Designing a helical binder for an Arthrobacter core-binding domain

How can a small protein grip a surface that mixes long, charged side chains with nonpolar patches? This site, on a core-binding (CB) domain-containing protein from Arthrobacter, is mostly helical and rich in arginine, with leucine, valine and proline among its polar groups. A binder must repay the cost of stripping water from it.

Target sequence: MDKFTVEEILRTFFTLSAEGKQTATAARYARVLAQLRLYLETDGWIYLTPDRAVLLDLERSFNPEHAFARIFDAEDLLYTLHGFLDPRWLLPGLQDRRTQVSLTSRLVQWLCSRALVDPSWHGGQVREVLAAAQIMRRNRGGAA

Starting binder, 63 residues: NKEEATKLIIEAFDKFFKKQEELEDEGNEEEEDELLDKLVKLFEKFQSGEVTEEDIEEFKKSL

Modelled complex:
């Protein structure tokens, strides 16, 4: 067994988050998830070690569909997650952006609460995500 | 001692995660901003080794 893959993490977190929500809220969550998947499969490699980036490139040569999400785990997700809040990756609608920032901070908290990431060992990266979320909320109209 | 602090901060994340979700559902942007500020400050204390059980309990009571 079994490390959870990023794909399993995203499915679990977003399913749990969307339970019981109004249709409009669930739709916003779905748009954030789609954006996060796009980010991971496009720019997720930027913050990986060279070894991990080579593994990703190799997997894409065999099966490119959701390669990042299929082969990597919570640590890999954590190390790239702050980049999802780079202004270039923020969704265009104000409500969608607010939800994107909130869900990203909730995701890192959830990873820690479920012991998928050890905050004492990876504290710098946890803080980087939380700080990015804090900055983006204060910069409600922020742009790339 | 670090292991105890880690258990406490993990418990705090669980409670914060749930509260943030509630505030988001209610549309309470200002309260959500304030909550995130509190979490960042608490986590900074954790990273510096200065977090105490009382800090965690005070945070949990503020939720």
């Amino acid at each position: 067994m079994d490390k959870f893959t990023v794909e399993e993490i995203l499915r679990t977190f977003f399913t749990l988050s969307a339970e019981g929500k109004q249709t409009a809220t669930a739709a916003r969550y779905a748009r954030v998830l789609a954006q996060l998947r796009l980010y991971l499969e496009t720019d997720g490699w930027i913050y990986l070690t060279p070894d991990r980036a080579v593994l990703l490139d190799l997997e894409r040569s065999f099966n490119p569909e959701h390669a990042f999400a299929r082969i990597f785990d919570a640590e890999d997700l954590l190390y790239t997650l702050h980049g999802f809040l780079d202004p270039r990756w923020l969704l265009p609608g104000l409500q969608d952006r607010r939800t994107q920032v909130s869900l990203t901070s909730r995701l890192v908290q959830w990873l820690c609460s479920r012991a998928l990431v050890d905050p004492s060992w990876h504290g710098g990266q946890v803080r980087e995500v939380l700080a990015a979320a804090q900055i983006m909320r204060r910069n409600r109209g922020g742009a790339a | 001692n670090k292991e105890e602090a880690t258990k406490l901060i993990i418990e705090a994340f669980d409670k914060f995660f749930k509260k943030q979700e509630e505030l988001e559902d209610e549309g309470n942007e200002e309260e959500e901003d304030e909550l995130l500020d509190k979490l960042v400050k608490l986590f900074e204390k954790f990273q510096s080794g200065e977090v105490t059980e009382e800090d965690i309990e005070e945070f949990k009571k503020s939720l």

Nothing here is measured: every structure and outcome is a computer prediction. The binder meets the site with two helices. Each mutant carries replacements in the binder and is compared with the working design, the best so far.

1. What do F13W and E44D do together? The mutant is predicted to bind far more weakly. On the first helix, binder F13 rests against target Q109, C112 and L130; tryptophan gives up L130 and reaches P119 and V126. On the second, D44 preserves the salt bridge to target R127. Binder I10, D14 and F17 also lose contacts, so the larger ring may disturb its helix, though neither replacement is tested alone.

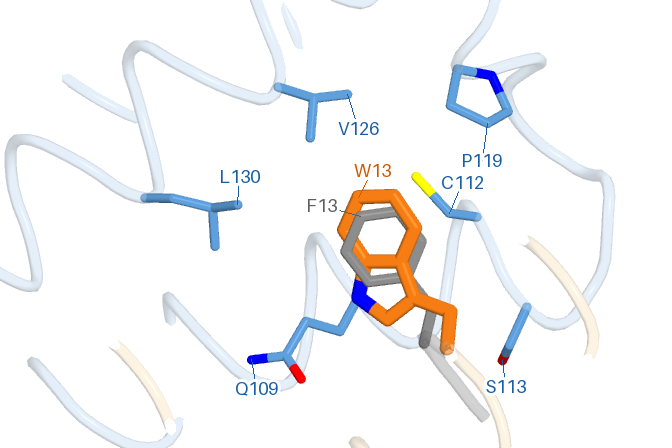
F13W is shown with the old side chain in gray, the new one in orange and target residues, including Q109, C112, P119, V126 and L130, in blue. Here and below, any dashes link polar atoms that lie close in one sampled model; the description keeps to bonds found in a majority of the models.

2. How does F17A fare? It outperforms the starting binder in silico and becomes the working design. The old ring lies against the target's F13, R106 and W110, whereas alanine only grazes target Q109. The binder's own F13 now reaches target V126, suggesting that removing bulk lets the helix settle differently.

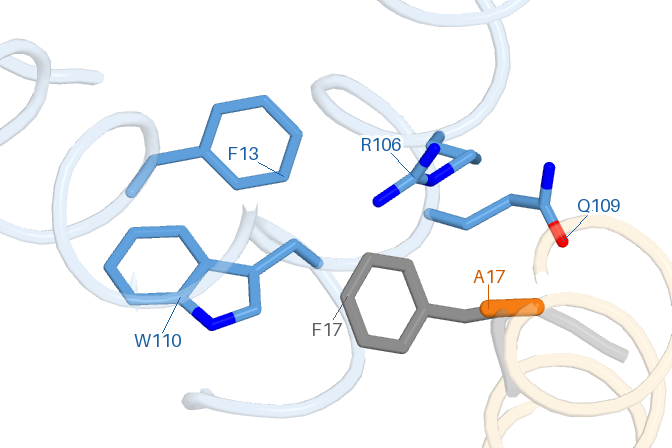
F17A is shown beside target F13, R106, Q109 and W110.

3. What follows from E32L with Q47I? Predicted binding is essentially unchanged, and neither is kept. On the second helix, L32 still touches target R137 but forfeits glutamate's salt bridge to it and hydrogen bond to target S102. I47 trades a hydrogen bond to the target's G123 backbone for nonpolar contact. New polar contacts from binder Q20 and E29 may compensate.

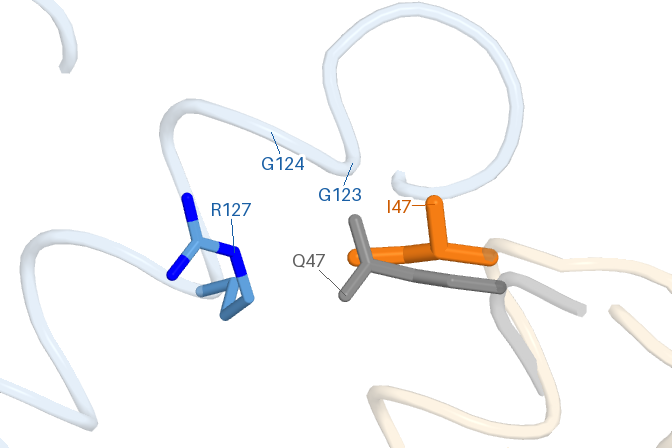
Q47I is shown with target G123, G124 and R127.

4. And V40Q? This replacement is predicted to weaken binding greatly. Binder V40, midway along the second helix, nestles against target L130 and Q134; glutamine leaves both for A131. A compact nonpolar group probably suits the leucine surface better than a long amide.

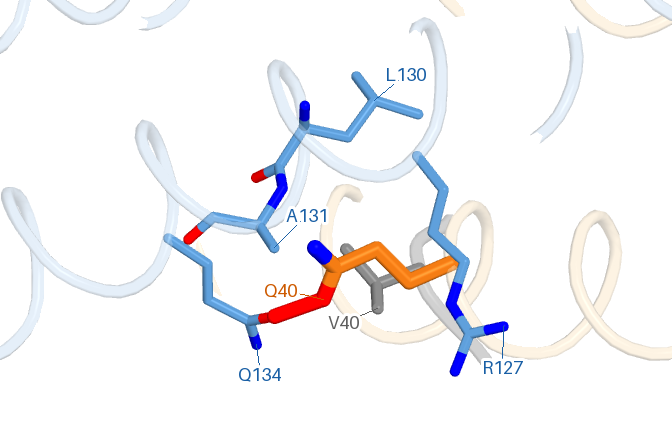
V40Q is shown among target R127, L130, A131 and Q134.

5. What happens with F13E and E32W? The pair underperforms badly in silico. Binder E13 loses target V126 and L130, and its charge is presumably unwelcome near them. W32 lies against target S102, S105 and R137 but lacks glutamate's polar bonds. Either could be responsible.

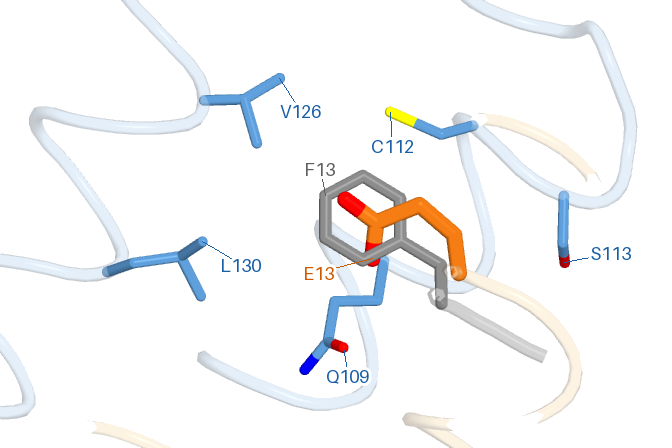
F13E is shown with target Q109, C112, S113, V126 and L130.

6. How do Q20P and E21Q affect the first helix's grip? Much weaker binding is predicted. Binder P20 loses the hydrogen bond to target Q109, and neutral Q21 loses the salt bridges to target K21 and R106. Proline also lacks the backbone NH that a helix needs, so both shape and charge may suffer.

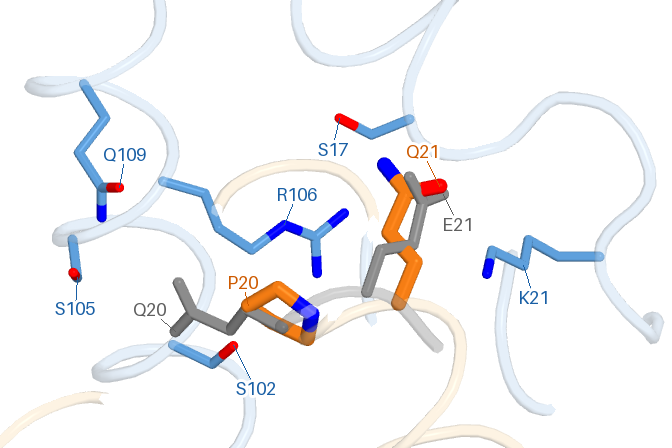
Q20P and E21Q are shown near target K21, S105, R106 and Q109.

7. What about L39R with E44V? The mutant underperforms the working design in silico. Binder R39 retains leucine's contacts with target Q109 and L130 and adds a hydrogen bond to S105, while V44 leans on target R127. Positive charge near so many arginines may be costly, as may binder E32 losing its hydrogen bond to target S102.

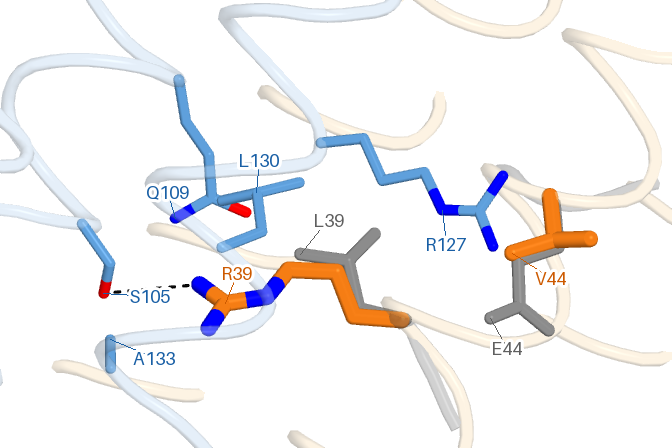
L39R and E44V are shown with target S105, Q109, R127 and L130.

8. What comes of pairing F13N with E32W? Predicted binding is far weaker. Binder N13 hydrogen-bonds to target S113 and the Q109 backbone but abandons C112, V126 and L130. W32 again gives up the salt bridge to target R137. The new hydrogen bonds apparently cannot repay the combined losses.

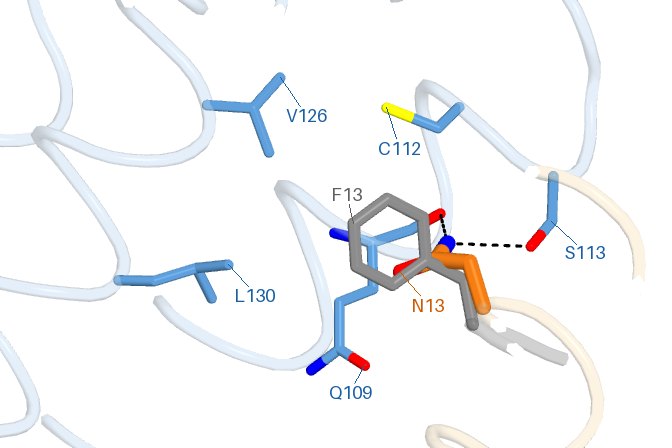
F13N is shown with target Q109, C112, S113, V126 and L130.

9. What does E44G do alone? It performs about the same in silico and is not adopted. In the working design, binder E44 only brushes target R127, and glycine makes no lasting contact. This side chain seems to contribute little.

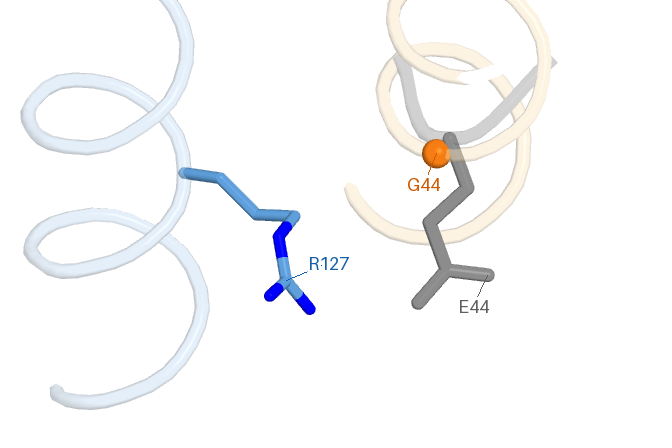
E44G is shown beside target R127.

10. How does F13I combine with E44F? The mutant is predicted to bind much more weakly. Binder I13 is nonpolar, yet it keeps only target Q109 and C112, missing V126 and L130. F44 settles against target R127. Lost reach at position 13 is a plausible cause, though the added ring could also matter.

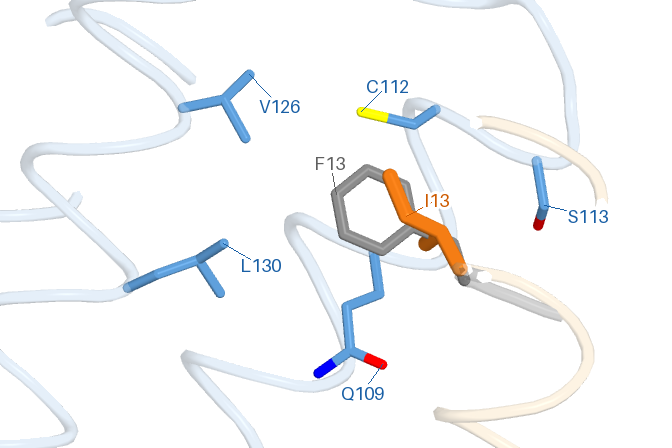
F13I is shown with target Q109, C112, S113, V126 and L130.

11. What is the effect of K2Y and D14N? Together they are predicted to weaken binding. Near the binder's N-terminus, Y2 loses lysine's faint contact with target S120, while N14 turns a glancing contact with target S113 into a hydrogen bond. These changes hardly explain the decline, although binder F13 also slips off target V126.

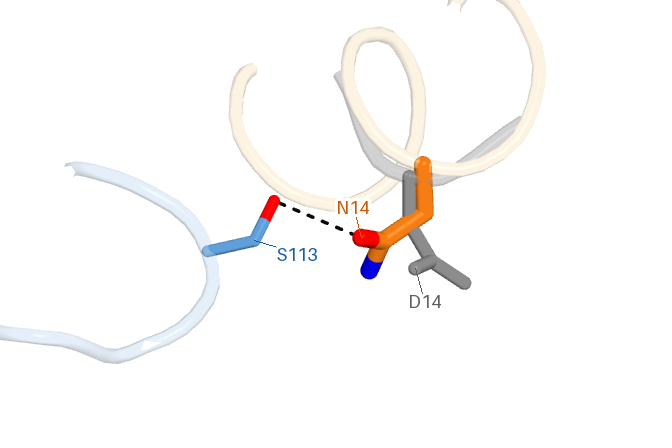
D14N is shown beside target S113.

12. What does F13H do by itself? It underperforms by a wide margin in silico. Histidine keeps target Q109 and C112 but loses V126 and L130. Here position 13 alone accounts for the drop, suggesting that a smaller, more polar ring cannot cover this nonpolar patch.

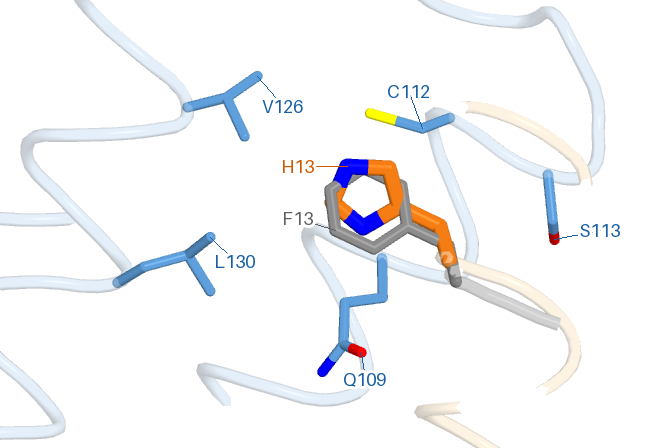
F13H is shown with target Q109, C112, S113, V126 and L130.

13. How do E29H and D37S fare on the second helix? The mutant is predicted to bind more tightly and becomes the working design. Binder H29 stays against target R98 but loses the salt bridges to R98 and R140, while S37 maintains the hydrogen bond to target Q134. Binder E24 switches its salt bridge from target R106 to R137. The contacts leave the gain unexplained, but these two acids are evidently dispensable.

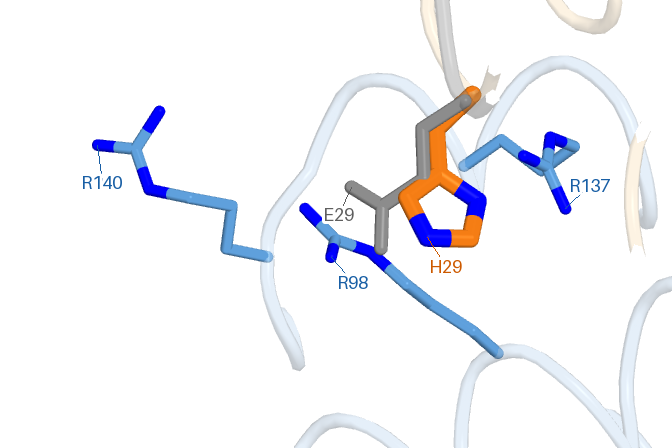
E29H is shown with target R98, R137 and R140.

14. What do K19Y and E24N bring? They are predicted to strengthen binding, and both join the working design. Binder position 19 has no persistent target contact before or after. N24, late in the first helix, stays against target S102 and exchanges the R137 salt bridge for a hydrogen bond to T99. Binder D25 and H29 gain hydrogen bonds to target Y29 and R137, respectively. This polar network may help, although an indirect effect of Y19 remains possible.

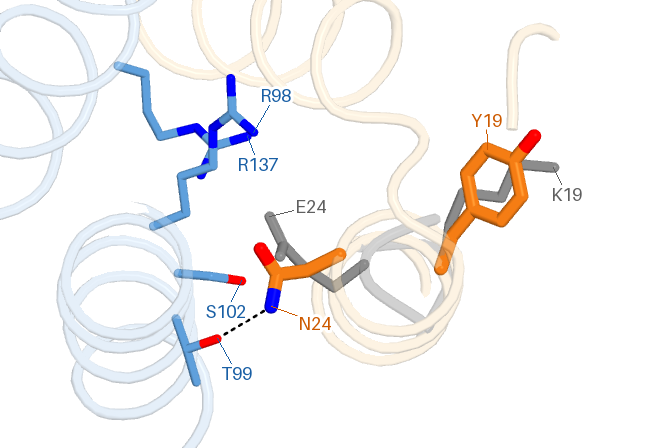
E24N and K19Y are shown with target R98, T99, S102 and R137.

15. What happens when F13Y and F46Y each add a hydroxyl? The mutant falls far behind in silico. Binder Y13 loses target V126 and L130, perhaps because its polar tip fits poorly there. Y46, late in the second helix, stays against target P119 and hydrogen-bonds to the S120 backbone. Earlier mutants cast suspicion on position 13, without clearing Y46.

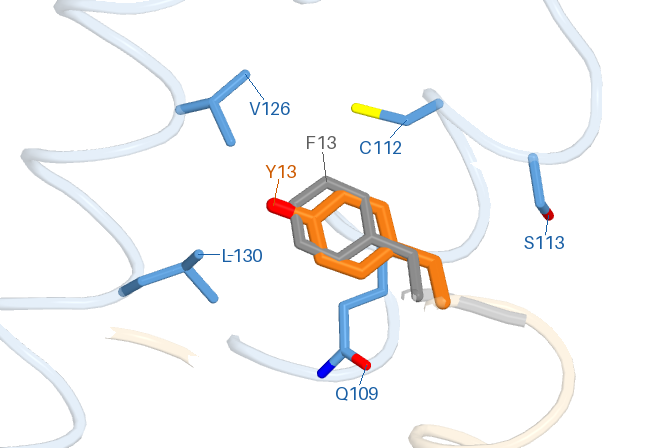
F13Y is shown with target Q109, C112, S113, V126 and L130.

16. What results from D14Q with E32R? The pair underperforms severely in silico, and no reliable bound arrangement emerges, so new contacts cannot be read. Binder D14 only skims target S113, whereas E32 bonds to target S102 and R137. Repulsion between the new arginine and R137 is a reasonable guess.

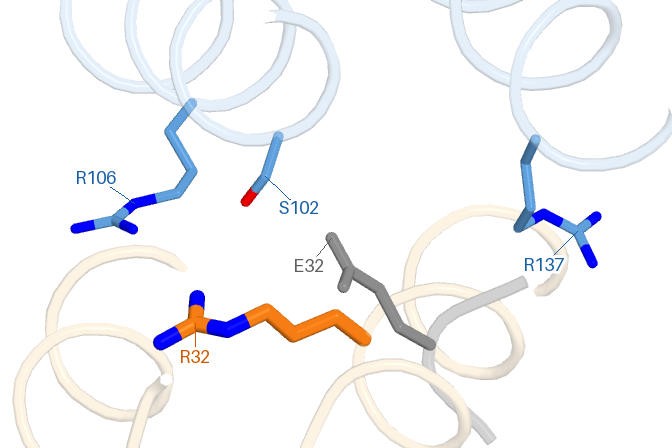
E32R is shown with target S102, R106 and R137.

The best design overall is mutant 14, carrying F17A, K19Y, E24N, E29H and D37S. It far outperforms the start in silico, and its interface is predicted with confidence.

Final binder: NKEEATKLIIEAFDKFAKYQEELNDEGNHEEEDELLSKLVKLFEKFQSGEVTEEDIEEFKKSL

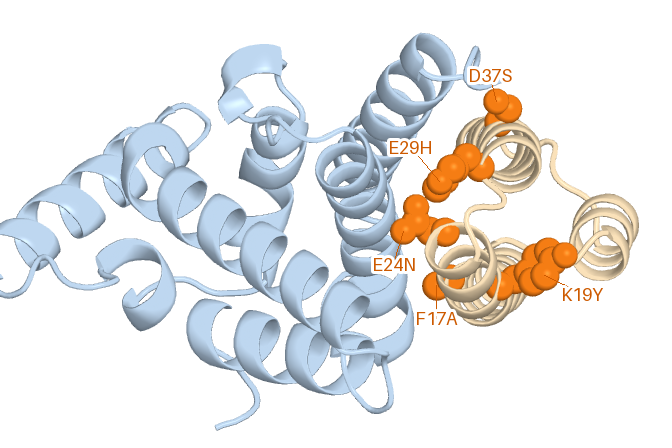
The final complex is shown with the target in pale blue, the binder in pale orange and the side chains that differ from the start as orange spheres.

What, then, does this target want? The predictions favor a closely fitted nonpolar center. Keep phenylalanine at binder position 13, spanning target Q109, C112, V126 and L130: every alternative tried loses L130 and belongs to a much poorer mutant, though only histidine is tested alone. Valine at 40 covers the same leucine, and alanine at 17 is preferred to phenylalanine. Binder L39 also meets L130, while I10, F43 and F46 surround target P119, but their individual worth is not isolated.

Around that center, the predictions favor well-placed polar groups over sheer negative charge. Binder Q20 bonds to target Q109, and E21 pairs with target K21 and R106. Neutral N24, H29 and S37 bond to target T99, R137 and Q134, respectively. Binder E32 pairs with R137, although leucine is tolerated there alongside Q47I, and position 44 can do without a side chain. Avoid polar substitutes at 13 and 40 and, on the weaker evidence of paired replacements, proline at 20, tryptophan at 32, and arginine at 32 or 39.